Designing a minibinder against a Brevundimonas DUF2794 domain-containing protein

This site on a DUF2794 domain-containing protein from Brevundimonas posed a mixed chemical problem. A strand edge offered backbone hydrogen bonds, while the neighbouring helix and loop presented greasy side chains among charged ones that are costly to take out of water. Nothing was tested in the lab, so all structures and binding effects here are model predictions.

Target sequence: MSMNPHETGPQIGPVFFDRRELDPILKVYGRMVAQGEWRDYAMAGHKDFAEFAVFRRTGDAPAYRIEKRPALQTRQGQWAVIGEGGQVLRRGRDLPQVLRVFDARRFQVVE

Starting 68-residue binder: GLSPRERFRRLLKAAQAAGVLPPEEPFVDADTDYLADVYFAWRDAVGGSAESATARFSLQEQIEELLQ

Here is the predicted structure of the unmutated complex.
């Protein structure tokens, strides 16, 4: 019988991304910046989740937030993309799959 | 080649000089490596005693920091 890990207790310090997780996030960010869709970004670490937020312009609310909630990995998945209205646009266990919500066809080039 | 920092600086500087603040091309691995290093330096500065931390970054401020 394995008791490991049946729950996630409080961490010492905030939740963060590791390098393997951050790399695909930053590739999406760089692509969207190059397409003129995103400008600034923000990072957050909380006791329950880490966040990478992106902004269309300085001073606004985030356009999207990419969340890591480790406690949810054995349920609906620890990764989510959240829209401006706070709605969950996609959640899952596989970060690259969740990040596909930012597929280039979703962000059409404006002429 | 160029270091990740130097490539990132060139990309953002070219976009700024053209009056367009996205770069003309997507980030490559060296650009994402630099931004990852920025993230982990921030994490290390937060330390273990904080319950939460937030930092916001402006691409223009990051360009200015690199040109320092």
């Amino acid at each position: 019988m394995s008791m490991n890990p049946h729950e996630t207790g409080p961490q010492i310090g905030p939740v963060f991304f590791d390098r393997r997780e951050l790399d695909p996030i930053l590739k999406v960010y760089g692509r969207m910046v190059a397409q003129g869709e995103w400008r600034d970004y923000a990072m957050a670490g909380h006791k329950d989740f880490a966040e990478f937020a992106v902004f269309r312009r300085t001073g606004d609310a985030p356009a999207y937030r990419i969340e890591k909630r480790p406690a949810l990995q054995t349920r609906q998945g620890q990764w989510a993309v959240i829209g401006e209205g706070g709605q969950v646009l996609r959640r899952g266990r596989d970060l690259p799959q969740v990040l596909r919500v930012f597929d280039a066809r979703r962000f059409q080039v404006v002429e | 080649g160029l270091s990740p920092r130097e490539r990132f600086r060139r990309l953002l500087k070219a976009a700024q000089a053209a009056g367009v603040l996205p770069p003309e091309e997507p980030f490559v691995d060296a650009d994402t490596d630099y931004l990852a290093d920025v993230y982990f330096a921030w994490r290390d500065a937060v330390g273990g005693s904080a319950e939460s931390a937030t930092a916001r970054f402006s691409l223009q401020e990051q360009i200015e920091e690199l040109l320092q």

The binder began with its second helix across the target's hydrophobic surface and its strand paired along target Tyr41, Met43 and Gly45. Each candidate was built from, and compared with, the reference: the best design up to that point.

1. A55G/F57H greatly reduced predicted binding. In the binder's strand, Ala55 had hydrogen-bonded to the backbone of target Met43, and Phe57 to that of target Tyr41, with its ring against both residues. The candidate could not be placed reliably. Glycine may have loosened the strand, and histidine may have been too polar for that surface, but their effects could not be separated.

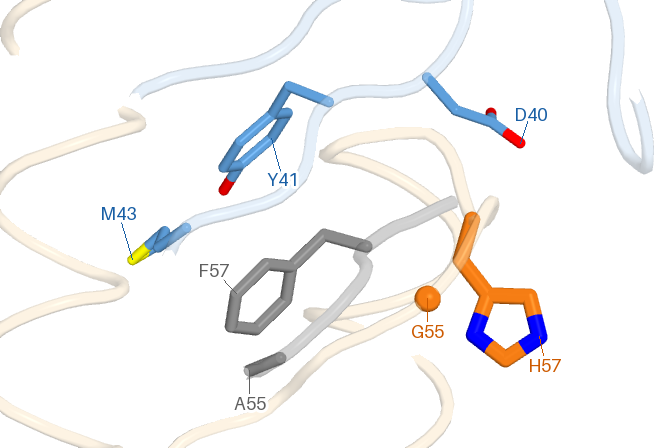
A55G/F57H overlaid on the earlier pose near target Asp40, Tyr41 and Met43, with old side chains gray, new ones orange and target residues blue. Only one of the repeated predictions is pictured each time, with dashes for its possible hydrogen bonds; the discussion ignores those that don't recur across predictions.

2. With W42M/A50W, the modelled interaction became much weaker. Binder Trp42 had covered target Phe16, Met43 and Ala44 from the second helix, whereas loop residue Ala50 only grazed target Gly13 and Pro14. No dependable complex emerged. Losing a broad ring was a plausible cause, as was crowding the loop.

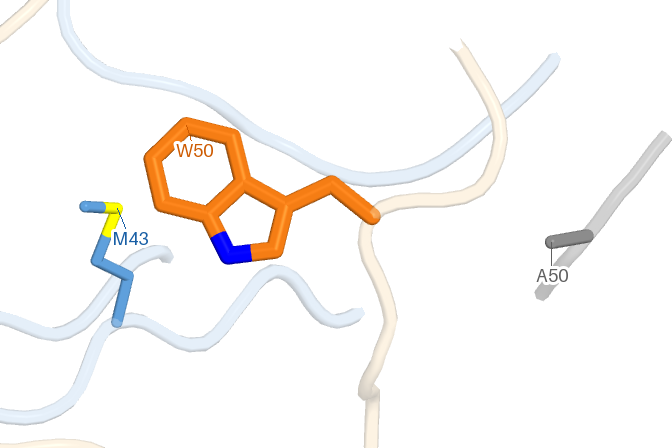
A50W superimposed on the earlier pose, with target Met43.

3. V38I/Q62R reduced predicted binding. Binder position 38 only brushed target Tyr41 with either side chain. In the third helix, Gln62 had rested against that tyrosine and hydrogen-bonded to it, but the longer arginine found no lasting partner. Binder Asp29 also lost its salt bridge to target Lys27, and new contacts elsewhere apparently did not compensate.

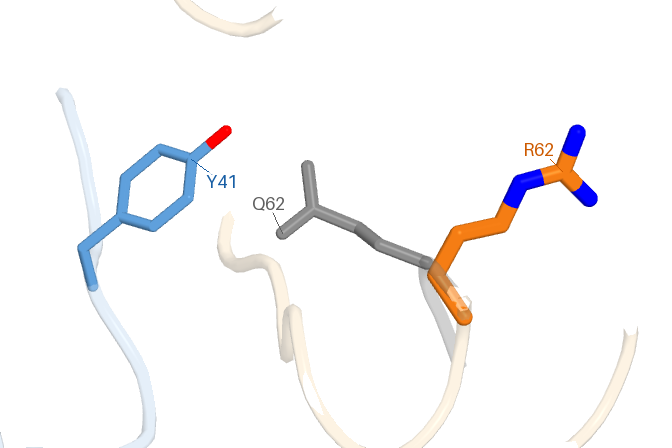
Q62R beside target Tyr41.

4. Predicted binding fell sharply with A50S/F57S. The binder's loop alanine had contributed little contact, so suspicion fell on removing the Phe57 ring from target Tyr41 and Met43, a surface that small, polar serine could hardly cover. With no trustworthy pose for the candidate, this remained an inference.

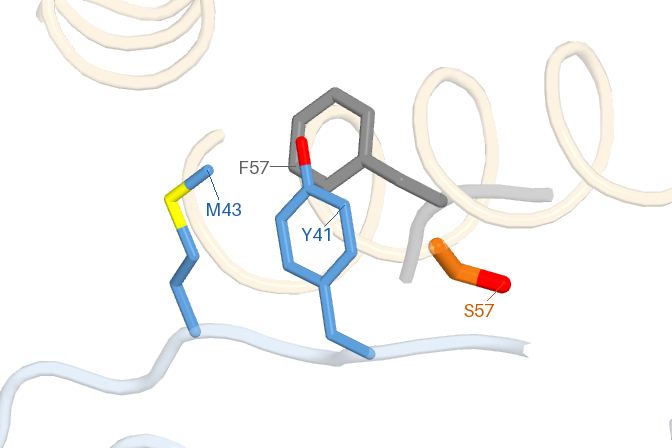
F57S laid onto the earlier pose, with target Tyr41 and Met43.

5. D37E/W42F improved predicted binding, and the candidate became the reference. Binder Phe42 kept tryptophan's contacts with target Phe16, Met43 and Ala44, suggesting that a smaller ring sufficed. Glu37 did not keep the salt bridge to target Arg19, but binder Asp33 took it over and Ala36 leaned against that arginine. Binder Leu59 gained a backbone hydrogen bond to target Asp40, while the bridge to target Lys27 dropped out. Neither swap could be credited alone.

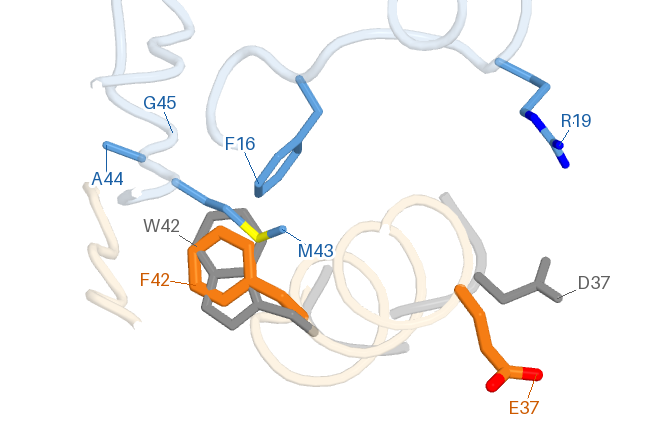
D37E/W42F among target Phe16, Arg19, Met43, Ala44 and Gly45.

6. D31L/F57Y made the modelled interaction much stronger, and both swaps were carried into the new reference. On the binder's second helix, Asp31 had lacked a stable partner, whereas leucine lay against target Tyr29, plausibly extending the hydrophobic interface. Nearby binder Phe27 and Val28 also gained contacts along the target helix. Tyr57 preserved phenylalanine's backbone pairing and its packing against target Tyr41 and Met43, so the contacts showed no specific role for its hydroxyl.

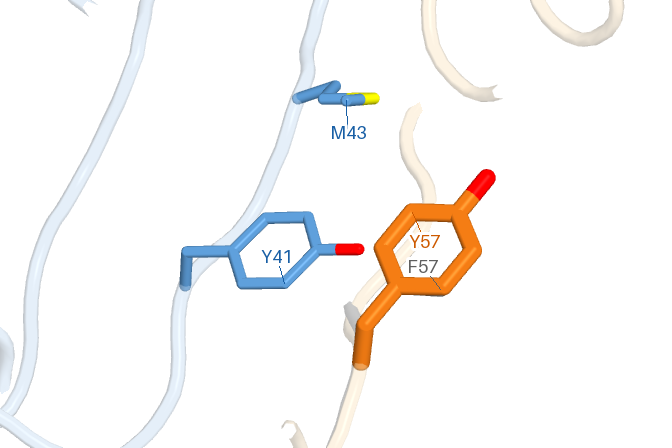
F57Y next to target Tyr41 and Met43.

7. After A53Q/R56Y, predicted binding was greatly reduced. Binder Ala53 had paired with the backbone of target Gly45, and Arg56 had lain against target Ala42 and Phe55. Neither replacement held a contact. Backbone bonds from binder Glu51 and Tyr57 disappeared too, suggesting that the swaps had unsettled the whole strand pairing.

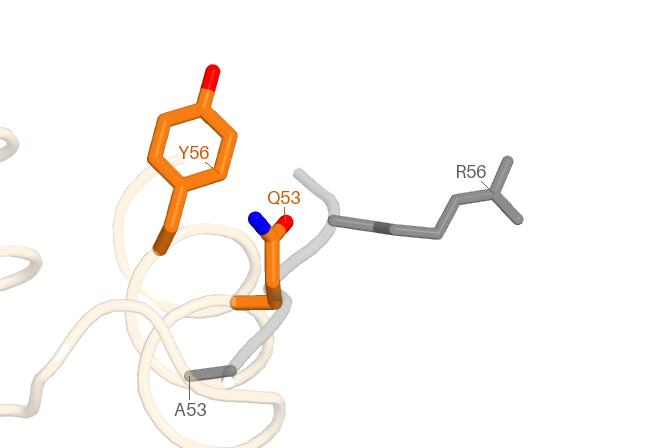
A53Q/R56Y with the old binder laid onto the new pose and no target residue near enough to draw.

8. A53L/S58A weakened the modelled interaction severely. Binder Ser58, in a loop, had only skimmed target Asp40, while Ala53 belonged to the paired strand. The candidate had no reliable placement. Together with candidate 7, this hinted at little room opposite target Gly45, although position 53 was never changed alone.

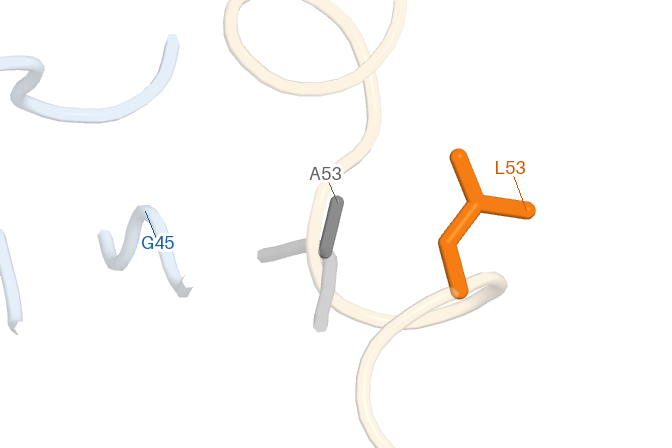
A53L overlaid on the earlier pose beside target Gly45.

9. L31M/Y57T brought a large reduction in predicted binding. Binder Leu31 had touched target Tyr29, and Tyr57 had covered target Tyr41 and Met43; the new arrangement was uncertain. Threonine generally suits strands, so the missing ring seemed a likelier problem than backbone preference, though methionine may have contributed.

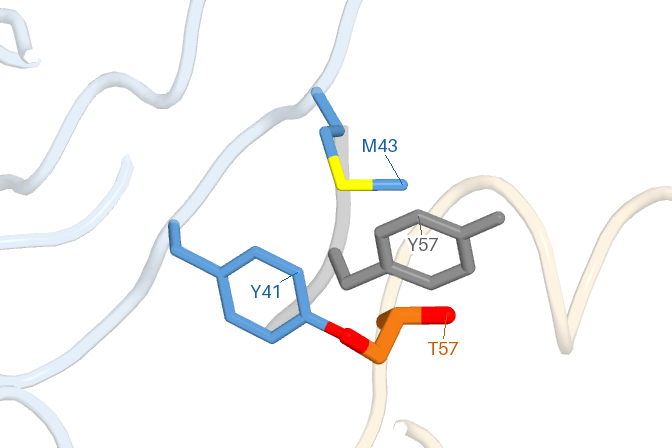
Y57T with target Tyr41 and Met43.

10. L59S/Q62E left predicted binding essentially unchanged, and the reference stayed. In the binder's third helix, Leu59 had contacted target Tyr29 and Val33. Serine gave up the valine but hydrogen-bonded to the tyrosine and paired with the backbone of target Arg39, while binder Leu31 shifted from that tyrosine to the valine. Glu62, shaped like glutamine, retained the hydrogen bond to target Tyr41. Polar gains may have balanced lost hydrophobic contact.

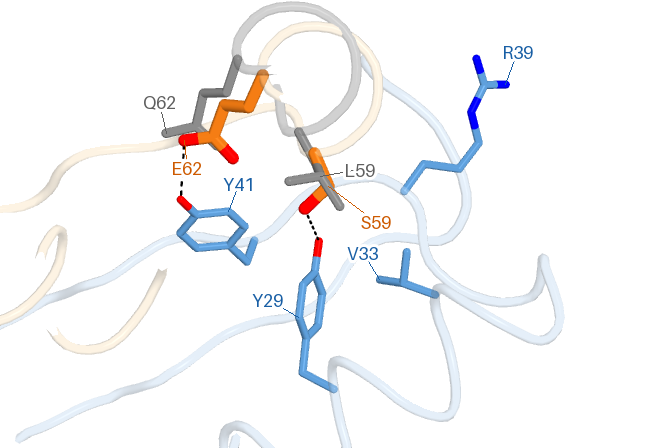
L59S/Q62E near target Tyr29, Val33, Arg39 and Tyr41.

11. With D29R/F42W, the modelled interaction was about as strong as before, and neither swap was kept. Binder Asp29 had its salt bridge to target Lys27 again in this reference, and arginine lost it. Trp42 met the same target residues as phenylalanine, while binder Glu51 lost its backbone bond to target Lys47. Either ring appeared acceptable, and those polar links looked dispensable.

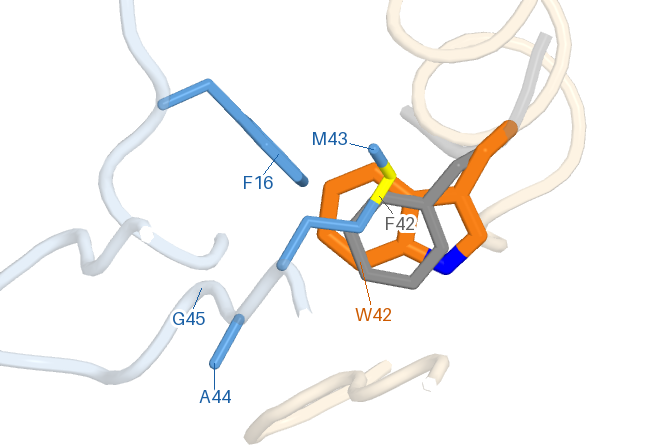
F42W among target Phe16, Met43, Ala44 and Gly45.

12. The modelled interaction got weaker with V28L/L59K. Binder Leu28 still touched target Gly30 and Arg31, but no longer Lys27. Lys59 left target Tyr29, kept Val33, reached Arg39 and made a backbone hydrogen bond to Asp40. Binder Glu24, Phe27 and Leu31 also lost contacts along the target helix, so poorer hydrophobic coverage was a reasonable explanation.

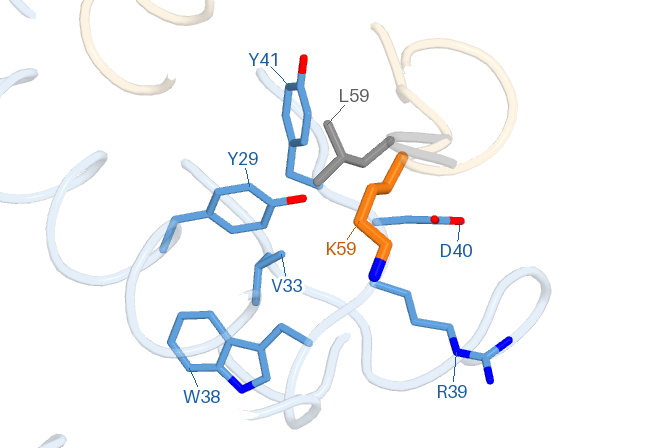
L59K with target Tyr29, Val33, Trp38, Arg39, Asp40 and Tyr41.

13. F40Y/R43M made no appreciable difference to predicted binding and was not adopted. Binder Phe40 had spanned target Asp18, Arg19 and Leu22, whereas tyrosine retained only the arginine. Binder Met43 leaned on target Phe16 as Arg43 had, suggesting that this contact depended on a long side chain more than on charge.

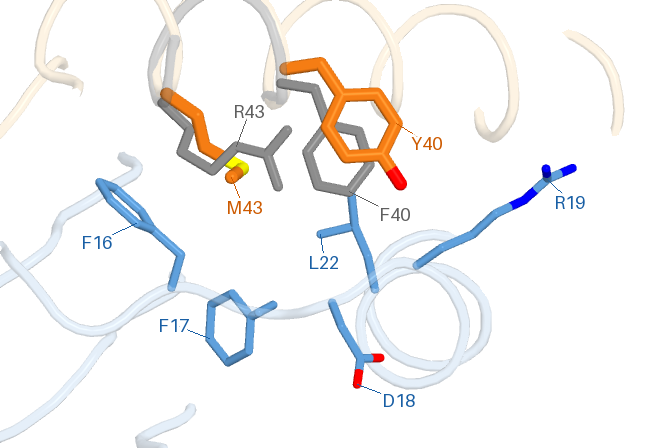
F40Y/R43M near target Phe16, Phe17, Asp18, Arg19 and Leu22.

14. Predicted binding dropped steeply with F42M/V46Y. Binder Phe42 and loop residue Val46 had both met target Phe16, with the valine also touching target Pro14. No convincing pose remained. Methionine at 42 again accompanied a large loss, consistent with a need for a ring, but both times a bulky loop swap came with it.

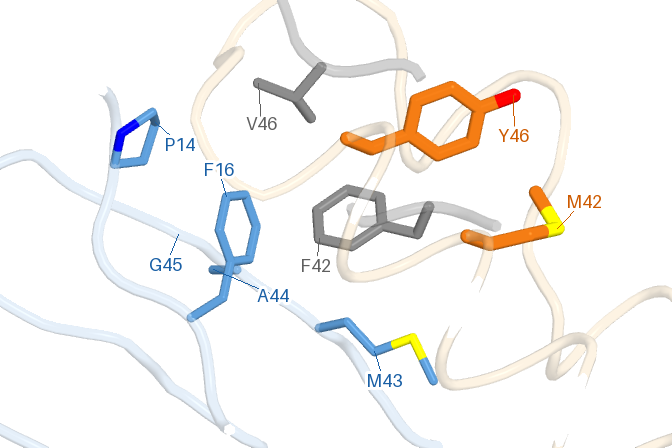
F42M/V46Y laid onto the earlier pose, with target Pro14, Phe16, Met43, Ala44 and Gly45.

15. Y39H/E51A produced a far weaker modelled interaction. Binder Tyr39 had nestled among target Phe16, Phe17, Leu22 and Met43 and hydrogen-bonded to the Phe17 backbone. The candidate's position was unresolved, but the shorter, more polar histidine probably could not do both jobs. Glu51 seemed less likely to matter, since its backbone bond to target Lys47 had vanished harmlessly in candidates 11 and 13.

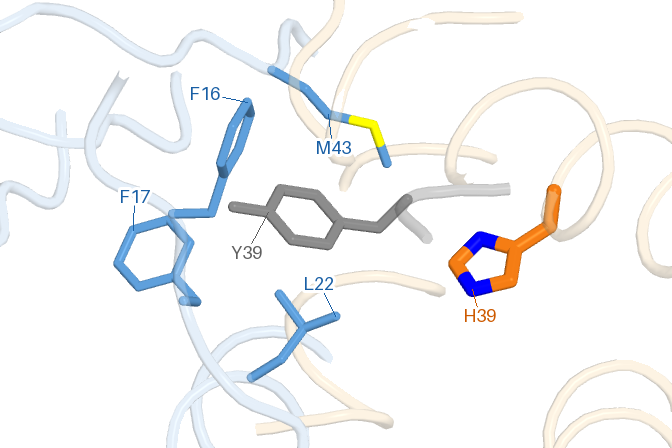
Y39H superimposed on the earlier pose among target Phe16, Phe17, Leu22 and Met43.

16. Under F27W/G48S, predicted binding held roughly level, so the reference stood. Binder Phe27 had touched target Val33 and Ala34, and tryptophan kept only the alanine. In the loop, Ser48 turned a glancing contact into a backbone hydrogen bond with target Gly13. These changes were perhaps minor, or offset each other.

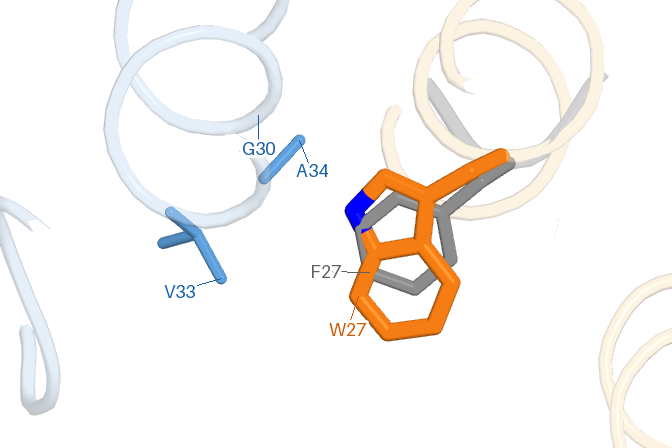
F27W beside target Gly30, Val33 and Ala34.

17. E24M/L35M left the modelled interaction much the same and was not carried forward. Binder position 24 touched target Ala34 either way. Met35 kept leucine's contacts with target Leu26, Tyr29 and Tyr41 and also reached target Phe52. This patch apparently accepted either aliphatic side chain, with no evident reward for extra reach.

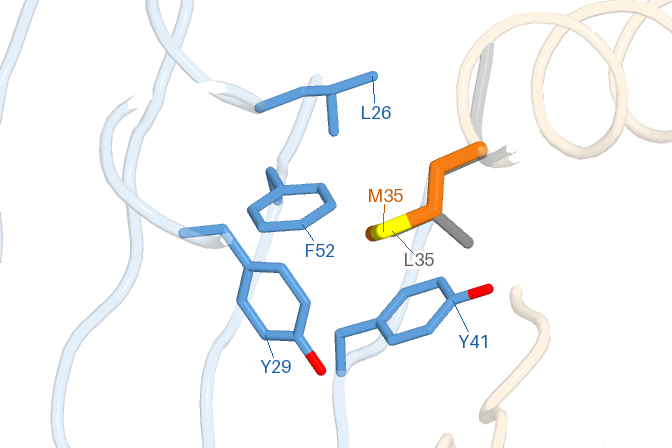
L35M among target Leu26, Tyr29, Tyr41 and Phe52.

18. A55T/R56H reduced predicted binding drastically. Binder Ala55 had paired with target Met43, and Arg56 had extended over target Ala42 and Phe55. The model could not settle on a complex. Branched threonine may have crowded the strand interface, or histidine may have lacked arginine's reach.

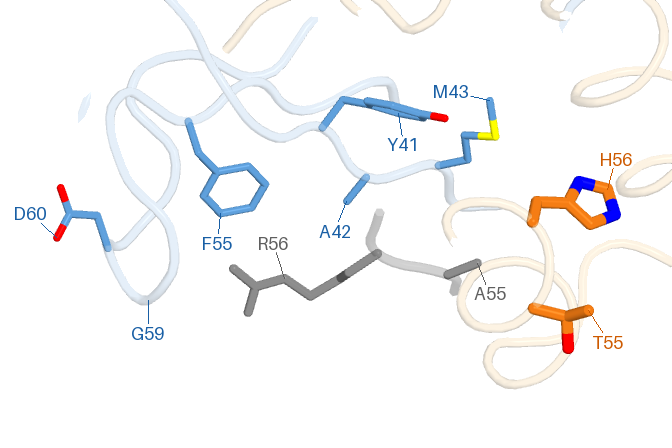
A55T/R56H overlaid on the earlier pose, with target Tyr41, Ala42, Met43, Phe55, Gly59 and Asp60.

The best design overall was candidate 6, which carried D31L/D37E/W42F/F57Y and had greatly improved predicted binding relative to the start.

Final sequence: GLSPRERFRRLLKAAQAAGVLPPEEPFVDALTDYLAEVYFAFRDAVGGSAESATARYSLQEQIEELLQ

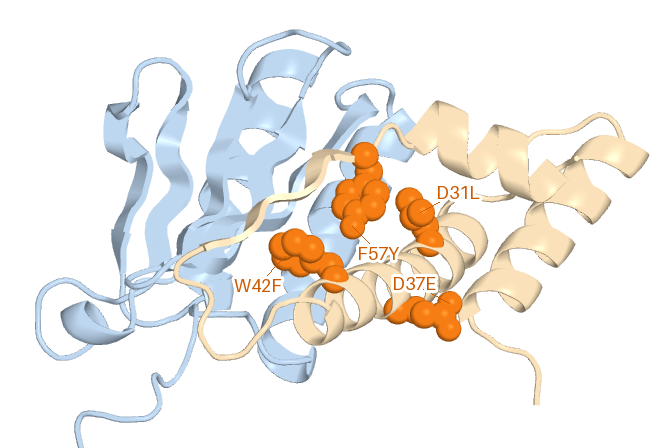
The final complex, with the target pale blue, the binder pale orange and side chains that differ from the start as orange spheres.

The predictions favored a binder with an intact strand paired along target Tyr41 to Gly45. That strand fared best with alanine at 53 and 55, arginine at 56, and phenylalanine or tyrosine at 57 to cover target Tyr41 and Met43. On the binder's second helix, the preferred pattern was tyrosine at 39, phenylalanine or tryptophan at 42 against target Phe16, leucine or methionine at 35, and leucine at 31 facing target Tyr29. At binder position 62, glutamine or glutamate supplied a hydrogen bond to target Tyr41.

Because swaps came in pairs, these individual preferences remained inferences. The predictions argued against disturbing the strand's alanines, putting small or polar residues at 57, or replacing the rings at 39 and 42 with histidine and methionine, respectively. Long positive side chains at 59 and 62 were also disfavored. Binder positions 24, 27, 29, 40, 43 and 48 tolerated the swaps tried, suggesting that strand pairing and aromatic packing deserved protection ahead of any particular salt bridge.